Student: The target is a DUF4145 domain-containing protein from Pseudomonadota: MYPVVGSVVPANPDMSDDIRRDYEEAGAILNQSPRGAAALLRLAIQKLCKELGQPGENINEDIKSLVAAGLDARVQQSLDAVRVIGNSAVHPGKIDIRDDRATAEALFKLLNLIVDKTISEPKHIKEIYESLPENLREAIAKRDTPKS

The starting nanobody, numbered sequentially rather than by an antibody scheme, is: QVQLVESGGGSVQAGGSLRLSCAASGTIDSIKSLGWFRQAPGKEREGVAALLRKIGSTYYADSVKGRFTVSLDNAKNTVYLQMNSLKPEDTALYYCAAADSIAPVKRSDDGFLYWGQGTQVTVSA

Co-folded model of the target and the binder:
């Protein structure tokens, strides 16, 4: 699917309205202000971390704690990639607009990934299981019940 | 699967305290999140408090922060909700819930797969 304006992927439909508003605003301003888009996306991720029981004050610490609690480690890998992109450490003191855009694009993907792993994926698994005929659900439950 | 059984509900006057308990049994080793939700008449169910089992971190809705405390007794596989300084607006059916994932508590119960039957809390003025 090709983005229309701002070259962004669509927001995960399971985002809360507050977070989705920030996501969509970031997409609308991405071309004009990649740094502004990145800031909005960091705010949205902080809000999501707060919804997941974290302080919502430091994305790095919040994600580290969530992974320690059992969140998919690929979320940490994605955050590490965003930090490398945003830190372009080989050019301290220089601003490169392409680095800011790449950072924003990675942040769009990171936010969608967190929503997917915490809401969408569990919900989809539940829906698949509940759509099975009752006799198949009973057979699976019988197979998966520990024998003592 | 996981079974959750709540207890401790009842009636109390404003300013009073109650402690809700939720005993978990079954295949509980997979549980990553434990939480308390409540539903007042005519309102949508809302998250009240939650705990991440492995690291012990806790979440509270703004409306209960400082008044409610969630805790876990691993030896008994029991999660508690200590409710102090109760107000009439705390009146609701309270549910214990559990998730196999890190799940948001504030706005959605879609990530919580296992639910108790609920215990009524009534706070009179």

Where does it sit?

Tutor: Its CDR loops meet several target helices and adjoining loops. All structures and binding outcomes here are computed, not measured.

Student: Round one makes Ile55Leu, Ser101Gly and Leu113Trp in the binder. Ile55 rests on target Ser65, Ala68 and Ala69, Ser101 grazes Thr118 and Pro122, and Leu113 meets Lys126. Does recognition improve?

Tutor: No, predicted recognition worsens sharply, with no reliable pose. Glycine may loosen CDR3, but the mutations cannot be separated.

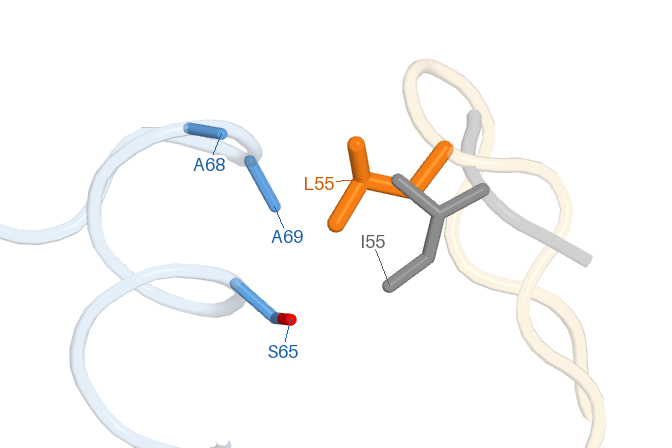
Ile55Leu beside target Ser65, Ala68 and Ala69, with the old side chain gray, the new orange and the target blue. The close-ups each come from a single predicted structure, whose polar contacts are dashed; a bond that most other predictions lack is treated as absent in the text.

Student: Is the variant with Lys32Gln, Lys54His, Ala103Leu and Arg107Phe predicted to bind better or worse? The lysines touch target Gly70 and Ala69, respectively, and Ala103 grazes target Leu52 and Thr118. Arg107 hydrogen-bonds to Asp14's backbone and salt-bridges Glu51.

Tutor: Much worse; modelled binding drops and the placement becomes uncertain. Phenylalanine cannot make arginine's polar contacts, which may contribute.

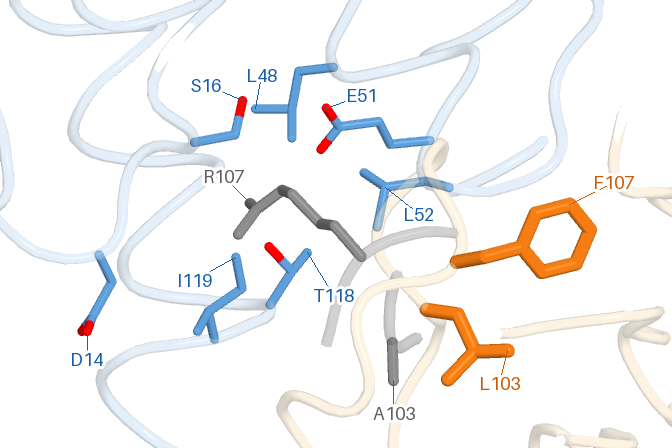
Arg107Phe and Ala103Leu, overlaid on the earlier pose, near target Asp14, Glu51 and Leu52.

Student: Ser57 in CDR2 brushes target Gly53 and Gln54. Is Ser57Asp expected to make the binder stick better?

Tutor: No, predicted binding is worse, without a dependable pose. Perhaps a carboxylate is awkward so near the target backbone.

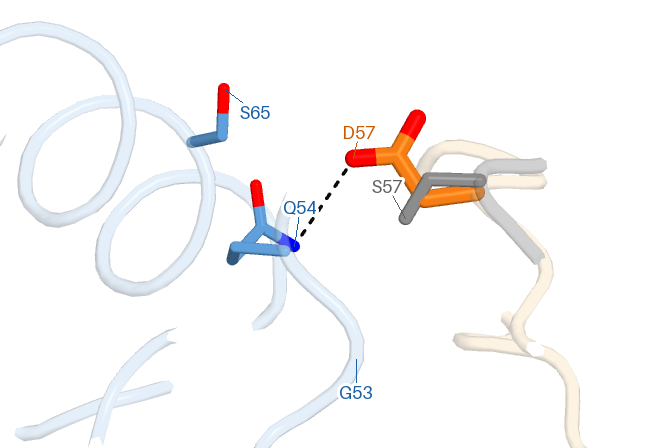
Ser57Asp near target Gly53, Gln54 and Ser65.

Student: Does Leu52Ser with Ile55Val and Ala103His match, exceed or fall short of the running best? Binder Leu52 and Ile55 share target Ala69, while Ala103 skims Thr118.

Tutor: It falls far short in the prediction, and no clear pose emerges. Shrinking two CDR2 side chains may sacrifice nonpolar packing.

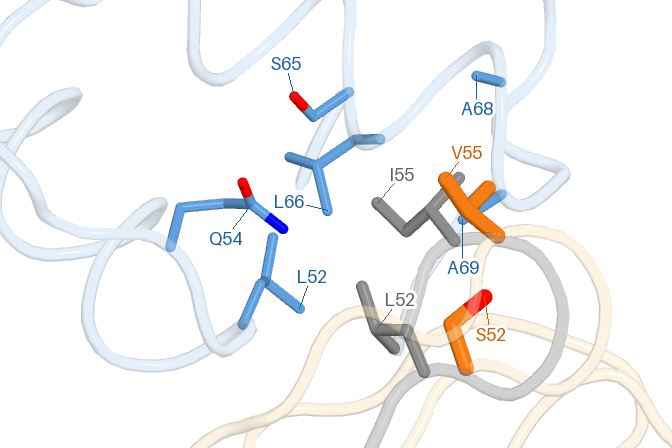
Ile55Val and Leu52Ser near target Leu66, Ala68 and Ala69.

Student: Do Thr58Tyr, Ser101Gly, Ile102Arg and Arg107Ser improve recognition? Thr58 grazes target Gly53, Ser101 skims Pro122, Ile102 lies against Ala69 and Leu71, and Arg107 holds Asp14 and Glu51.

Tutor: No, computed recognition worsens greatly, leaving no trustworthy pose. Putting charge on Ile102's nonpolar patch is one plausible cause.

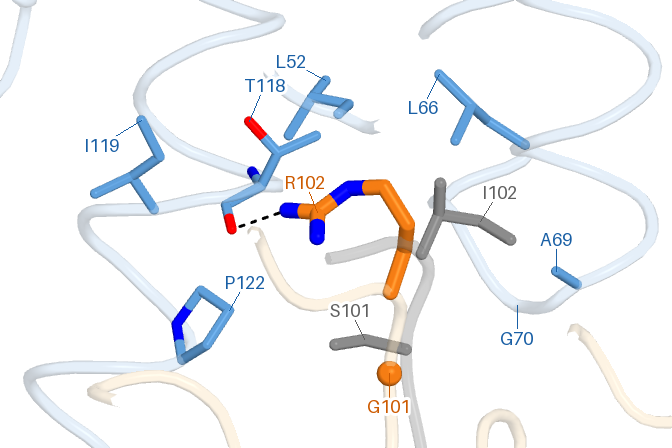
Ile102Arg and Ser101Gly near target Ala69, Thr118 and Pro122.

Student: Should I order Leu52Phe with Ile102Tyr and Asp110Thr? Binder Leu52 and Ile102 both touch target Ala69; Asp110 has no steady partner.

Tutor: Expected binding drops steeply, with the pose unresolved. Two rings might crowd that patch. The start remains the running best.

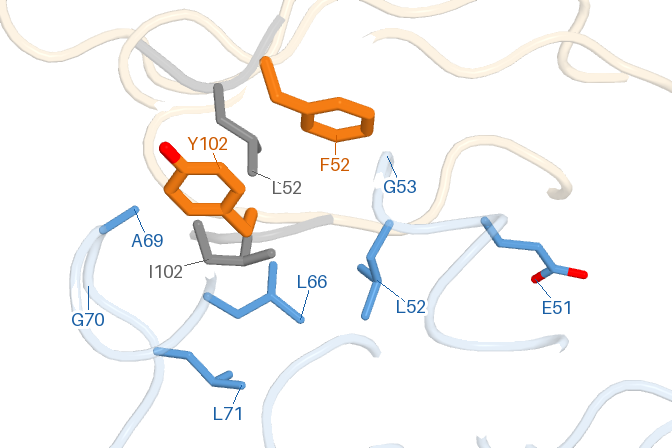
Ile102Tyr and Leu52Phe near target Leu66, Ala69 and Leu71.

Student: Are Thr58Ser, Arg107Tyr and Asp110Glu expected to make it stick better? Thr58 brushes target Gly53, Arg107 engages Asp14, Ser16 and Glu51, and Asp110 is unpaired.

Tutor: Yes, predicted binding improves, and all three carry forward. Ser58 still brushes Gly53, Tyr107 touches Ser16 and hydrogen-bonds to Glu51, and Glu110 reaches target Lys123. Binder Phe112 also gains a backbone hydrogen bond to target Lys126. Glutamate's longer reach toward a positive charge may help, though no mutation is isolated.

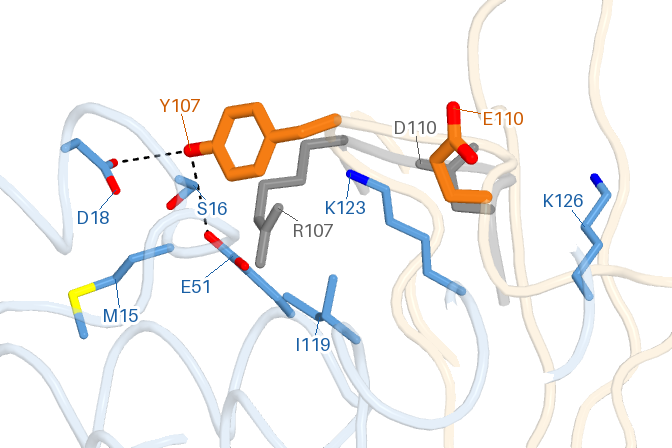
Arg107Tyr and Asp110Glu near target Ser16, Glu51 and Lys123.

Student: Leu113 now leans on target Lys126 and Tyr129. Does Leu113Ile retain, exceed or fall short of that modelled binding?

Tutor: It is predicted to fall short. Ile113 keeps no steady contact, probably because branching nearer the backbone changes its reach.

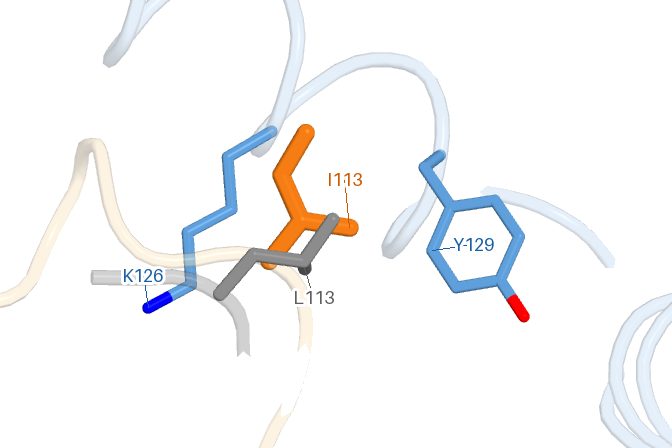
Leu113Ile beside target Lys126 and Tyr129.

Student: Do Tyr107Arg, Glu110Leu and Leu113Phe improve recognition? Tyr107 meets target Ser16 and Glu51, Glu110 meets Lys123, and Leu113 meets Lys126 and Tyr129.

Tutor: No, modelled recognition worsens. Arg107 bonds to Asp14's backbone, Leu110 touches Ile119 and Lys123, and Phe113 keeps only Lys126. Binder Lys106 loses its salt bridge to Glu51, and Phe112 its backbone bond to Lys126. Those losses may outweigh the gains.

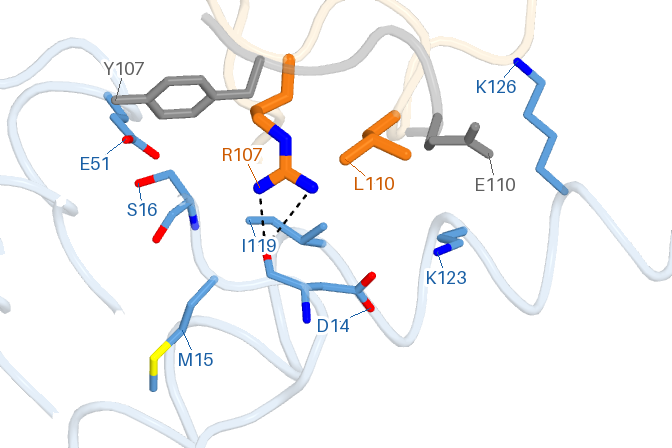
Tyr107Arg and Glu110Leu near target Asp14, Glu51 and Lys123.

Student: Is the variant with Ser101Tyr, Ile102Tyr and Gly111Ala expected to bind better or worse? Ser101 touches target Pro122, which Gly111 grazes, and Ile102 nestles among target Leu52, Ala69, Gly70, Leu71 and Thr118.

Tutor: Far worse by prediction, with no convincing pose. Tyrosine may be too bulky at 102, although both variants containing it carry other mutations.

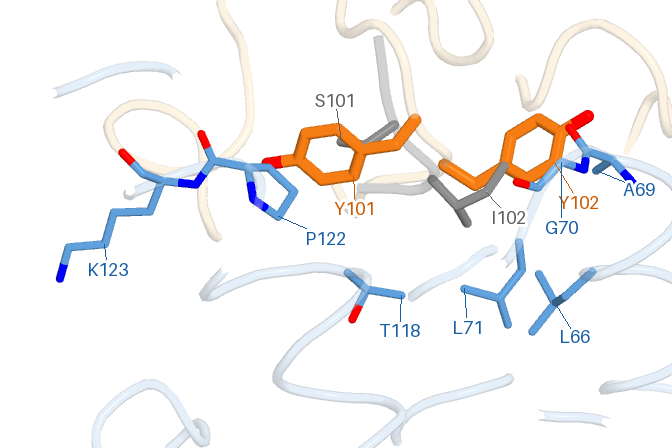
Ile102Tyr and Ser101Tyr, overlaid on the earlier pose, near target Ala69, Leu71 and Pro122.

Student: Binder Leu52 rests on target Ala69. Is Leu52Tyr predicted to make it stick better?

Tutor: Yes, computed binding improves, so Tyr52 joins the running best. It lies against target Leu52 and Gly53. The ring probably reaches more surface, while its hydroxyl suits the nearby backbone.

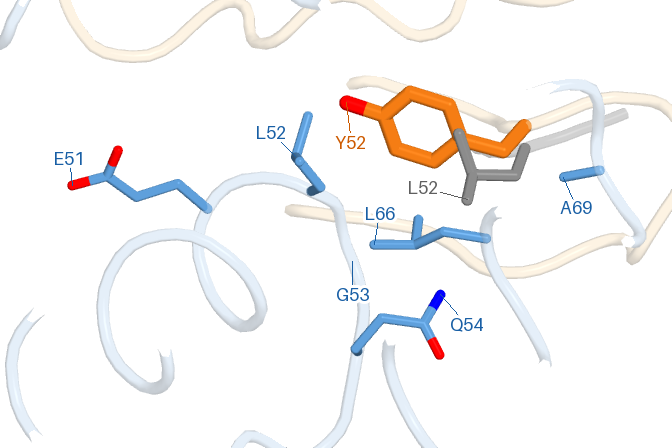
Leu52Tyr near target Leu52, Gly53 and Ala69.

Student: Determine whether Arg53Trp, Ile55Thr, Tyr107Arg and Gly111Val together match, exceed or fall short of it. Arg53 has no steady contact, Ile55 touches target Ala68 and Ala69, Tyr107 meets Ser16 and Glu51, and Gly111 skims Pro122.

Tutor: They exceed it in predicted binding, and all four stay. Trp53 remains unengaged, Thr55 keeps both alanines, Arg107 bonds to Asp14's backbone and touches Ile119, and Val111 covers Ile119 and Pro122. Binder Tyr52 shifts onto target Leu66 and hydrogen-bonds to target Leu52's backbone. Binder Lys32 gains a bond to Gly70's backbone, while Ser57 loses one to Gln54. Valine's added packing is a plausible contributor, but the credit cannot be divided.

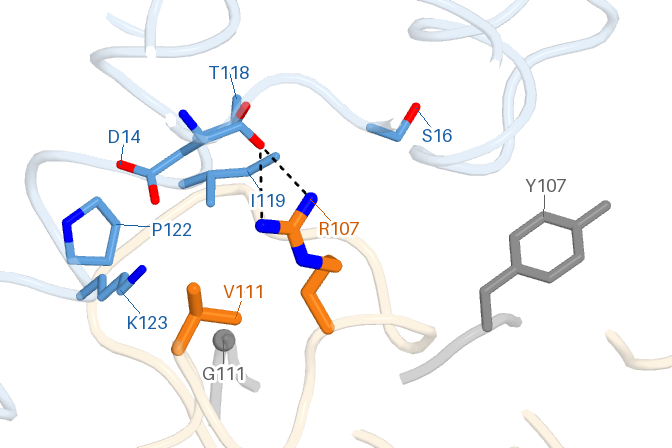
Tyr107Arg and Gly111Val, with the old binder overlaid on the new pose, near target Asp14, Ile119 and Pro122.

Student: Pro104 in CDR3 sits against target Glu51, Leu52 and Ile119. Does Pro104Glu improve recognition?

Tutor: No, predicted recognition worsens sharply. Glu104 touches only the like-charged Glu51, and binder Glu110 loses its salt bridge to Lys123. Repulsion and lost nonpolar packing probably both matter.

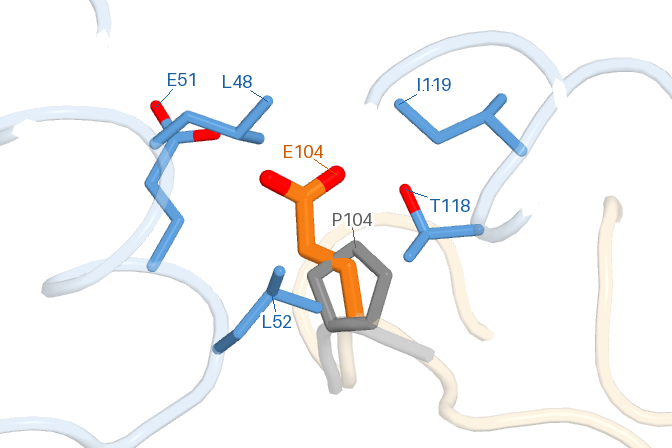
Pro104Glu near target Glu51, Leu52 and Ile119.

Student: Phe112 hydrogen-bonds through its backbone to target Lys126. If I order Phe112Leu, should I expect better or worse?

Tutor: Much worse; modelled binding drops, and Leu112 only grazes Lys126. Leucine has the same backbone, so the ring may act indirectly by holding CDR3 in shape.

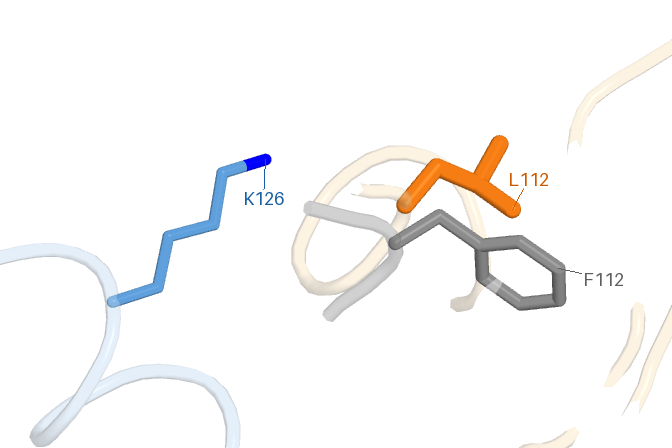
Phe112Leu beside target Lys126.

Student: Arg107 bonds to target Asp14's backbone and touches Ile119. Is Arg107Met expected to make the binder stick better?

Tutor: No, predicted binding is far worse. Met107 keeps Ile119 but loses the hydrogen bond, suggesting that packing alone is insufficient here.

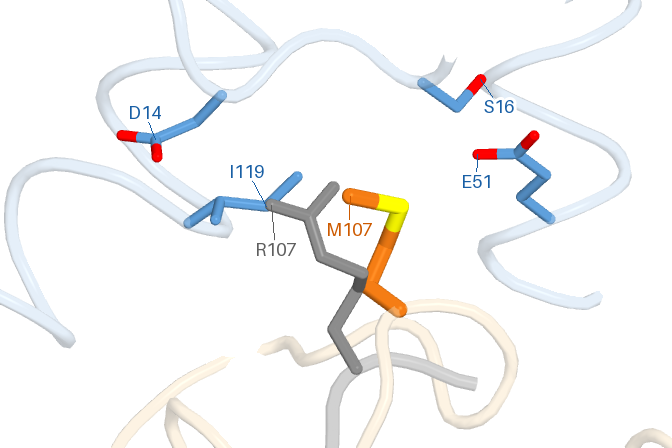
Arg107Met near target Asp14, Glu51 and Ile119.

Student: Which design is best overall?

Tutor: The one from round twelve, with a confidently modelled interface and far better predicted binding than the start. It carries Leu52Tyr, Arg53Trp, Ile55Thr, Thr58Ser, Asp110Glu and Gly111Val: QVQLVESGGGSVQAGGSLRLSCAASGTIDSIKSLGWFRQAPGKEREGVAALYWKTGSSYYADSVKGRFTVSLDNAKNTVYLQMNSLKPEDTALYYCAAADSIAPVKRSDEVFLYWGQGTQVTVSA

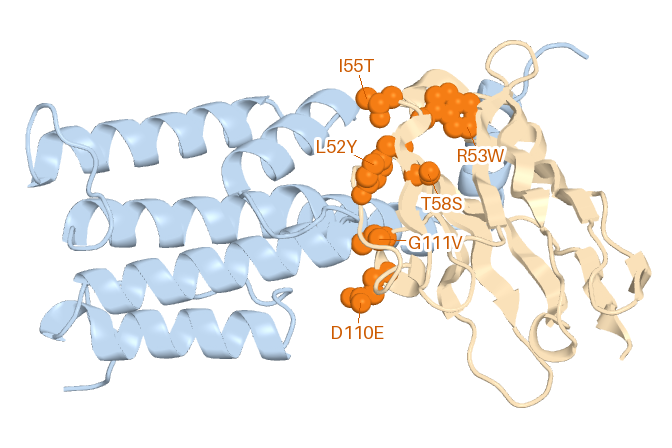
The final complex, with the target pale blue, the binder pale orange and side chains that differ from the start as orange spheres.

Student: What does this target want from a binder?

Tutor: The predictions favor a CDR3 that combines fitted nonpolar side chains with polar anchors. Single mutations support Pro104 against target Leu52 and Ile119, Phe112 with its backbone bond to Lys126, and Leu113 against Lys126 and Tyr129. Binder position 107 appears to need a long hydrogen-bond donor, arginine or tyrosine depending on context. In CDR2, tyrosine is favored over leucine at 52.

With less certainty, since they change only in combinations, the predictions favor Ile102 on target Ala69 and Leu71, Glu110 beside Lys123, and Val111 over Ile119 and Pro122. They disfavor acidic residues at binder 57 and 104, a purely nonpolar 107, and possibly bulk or charge at 102.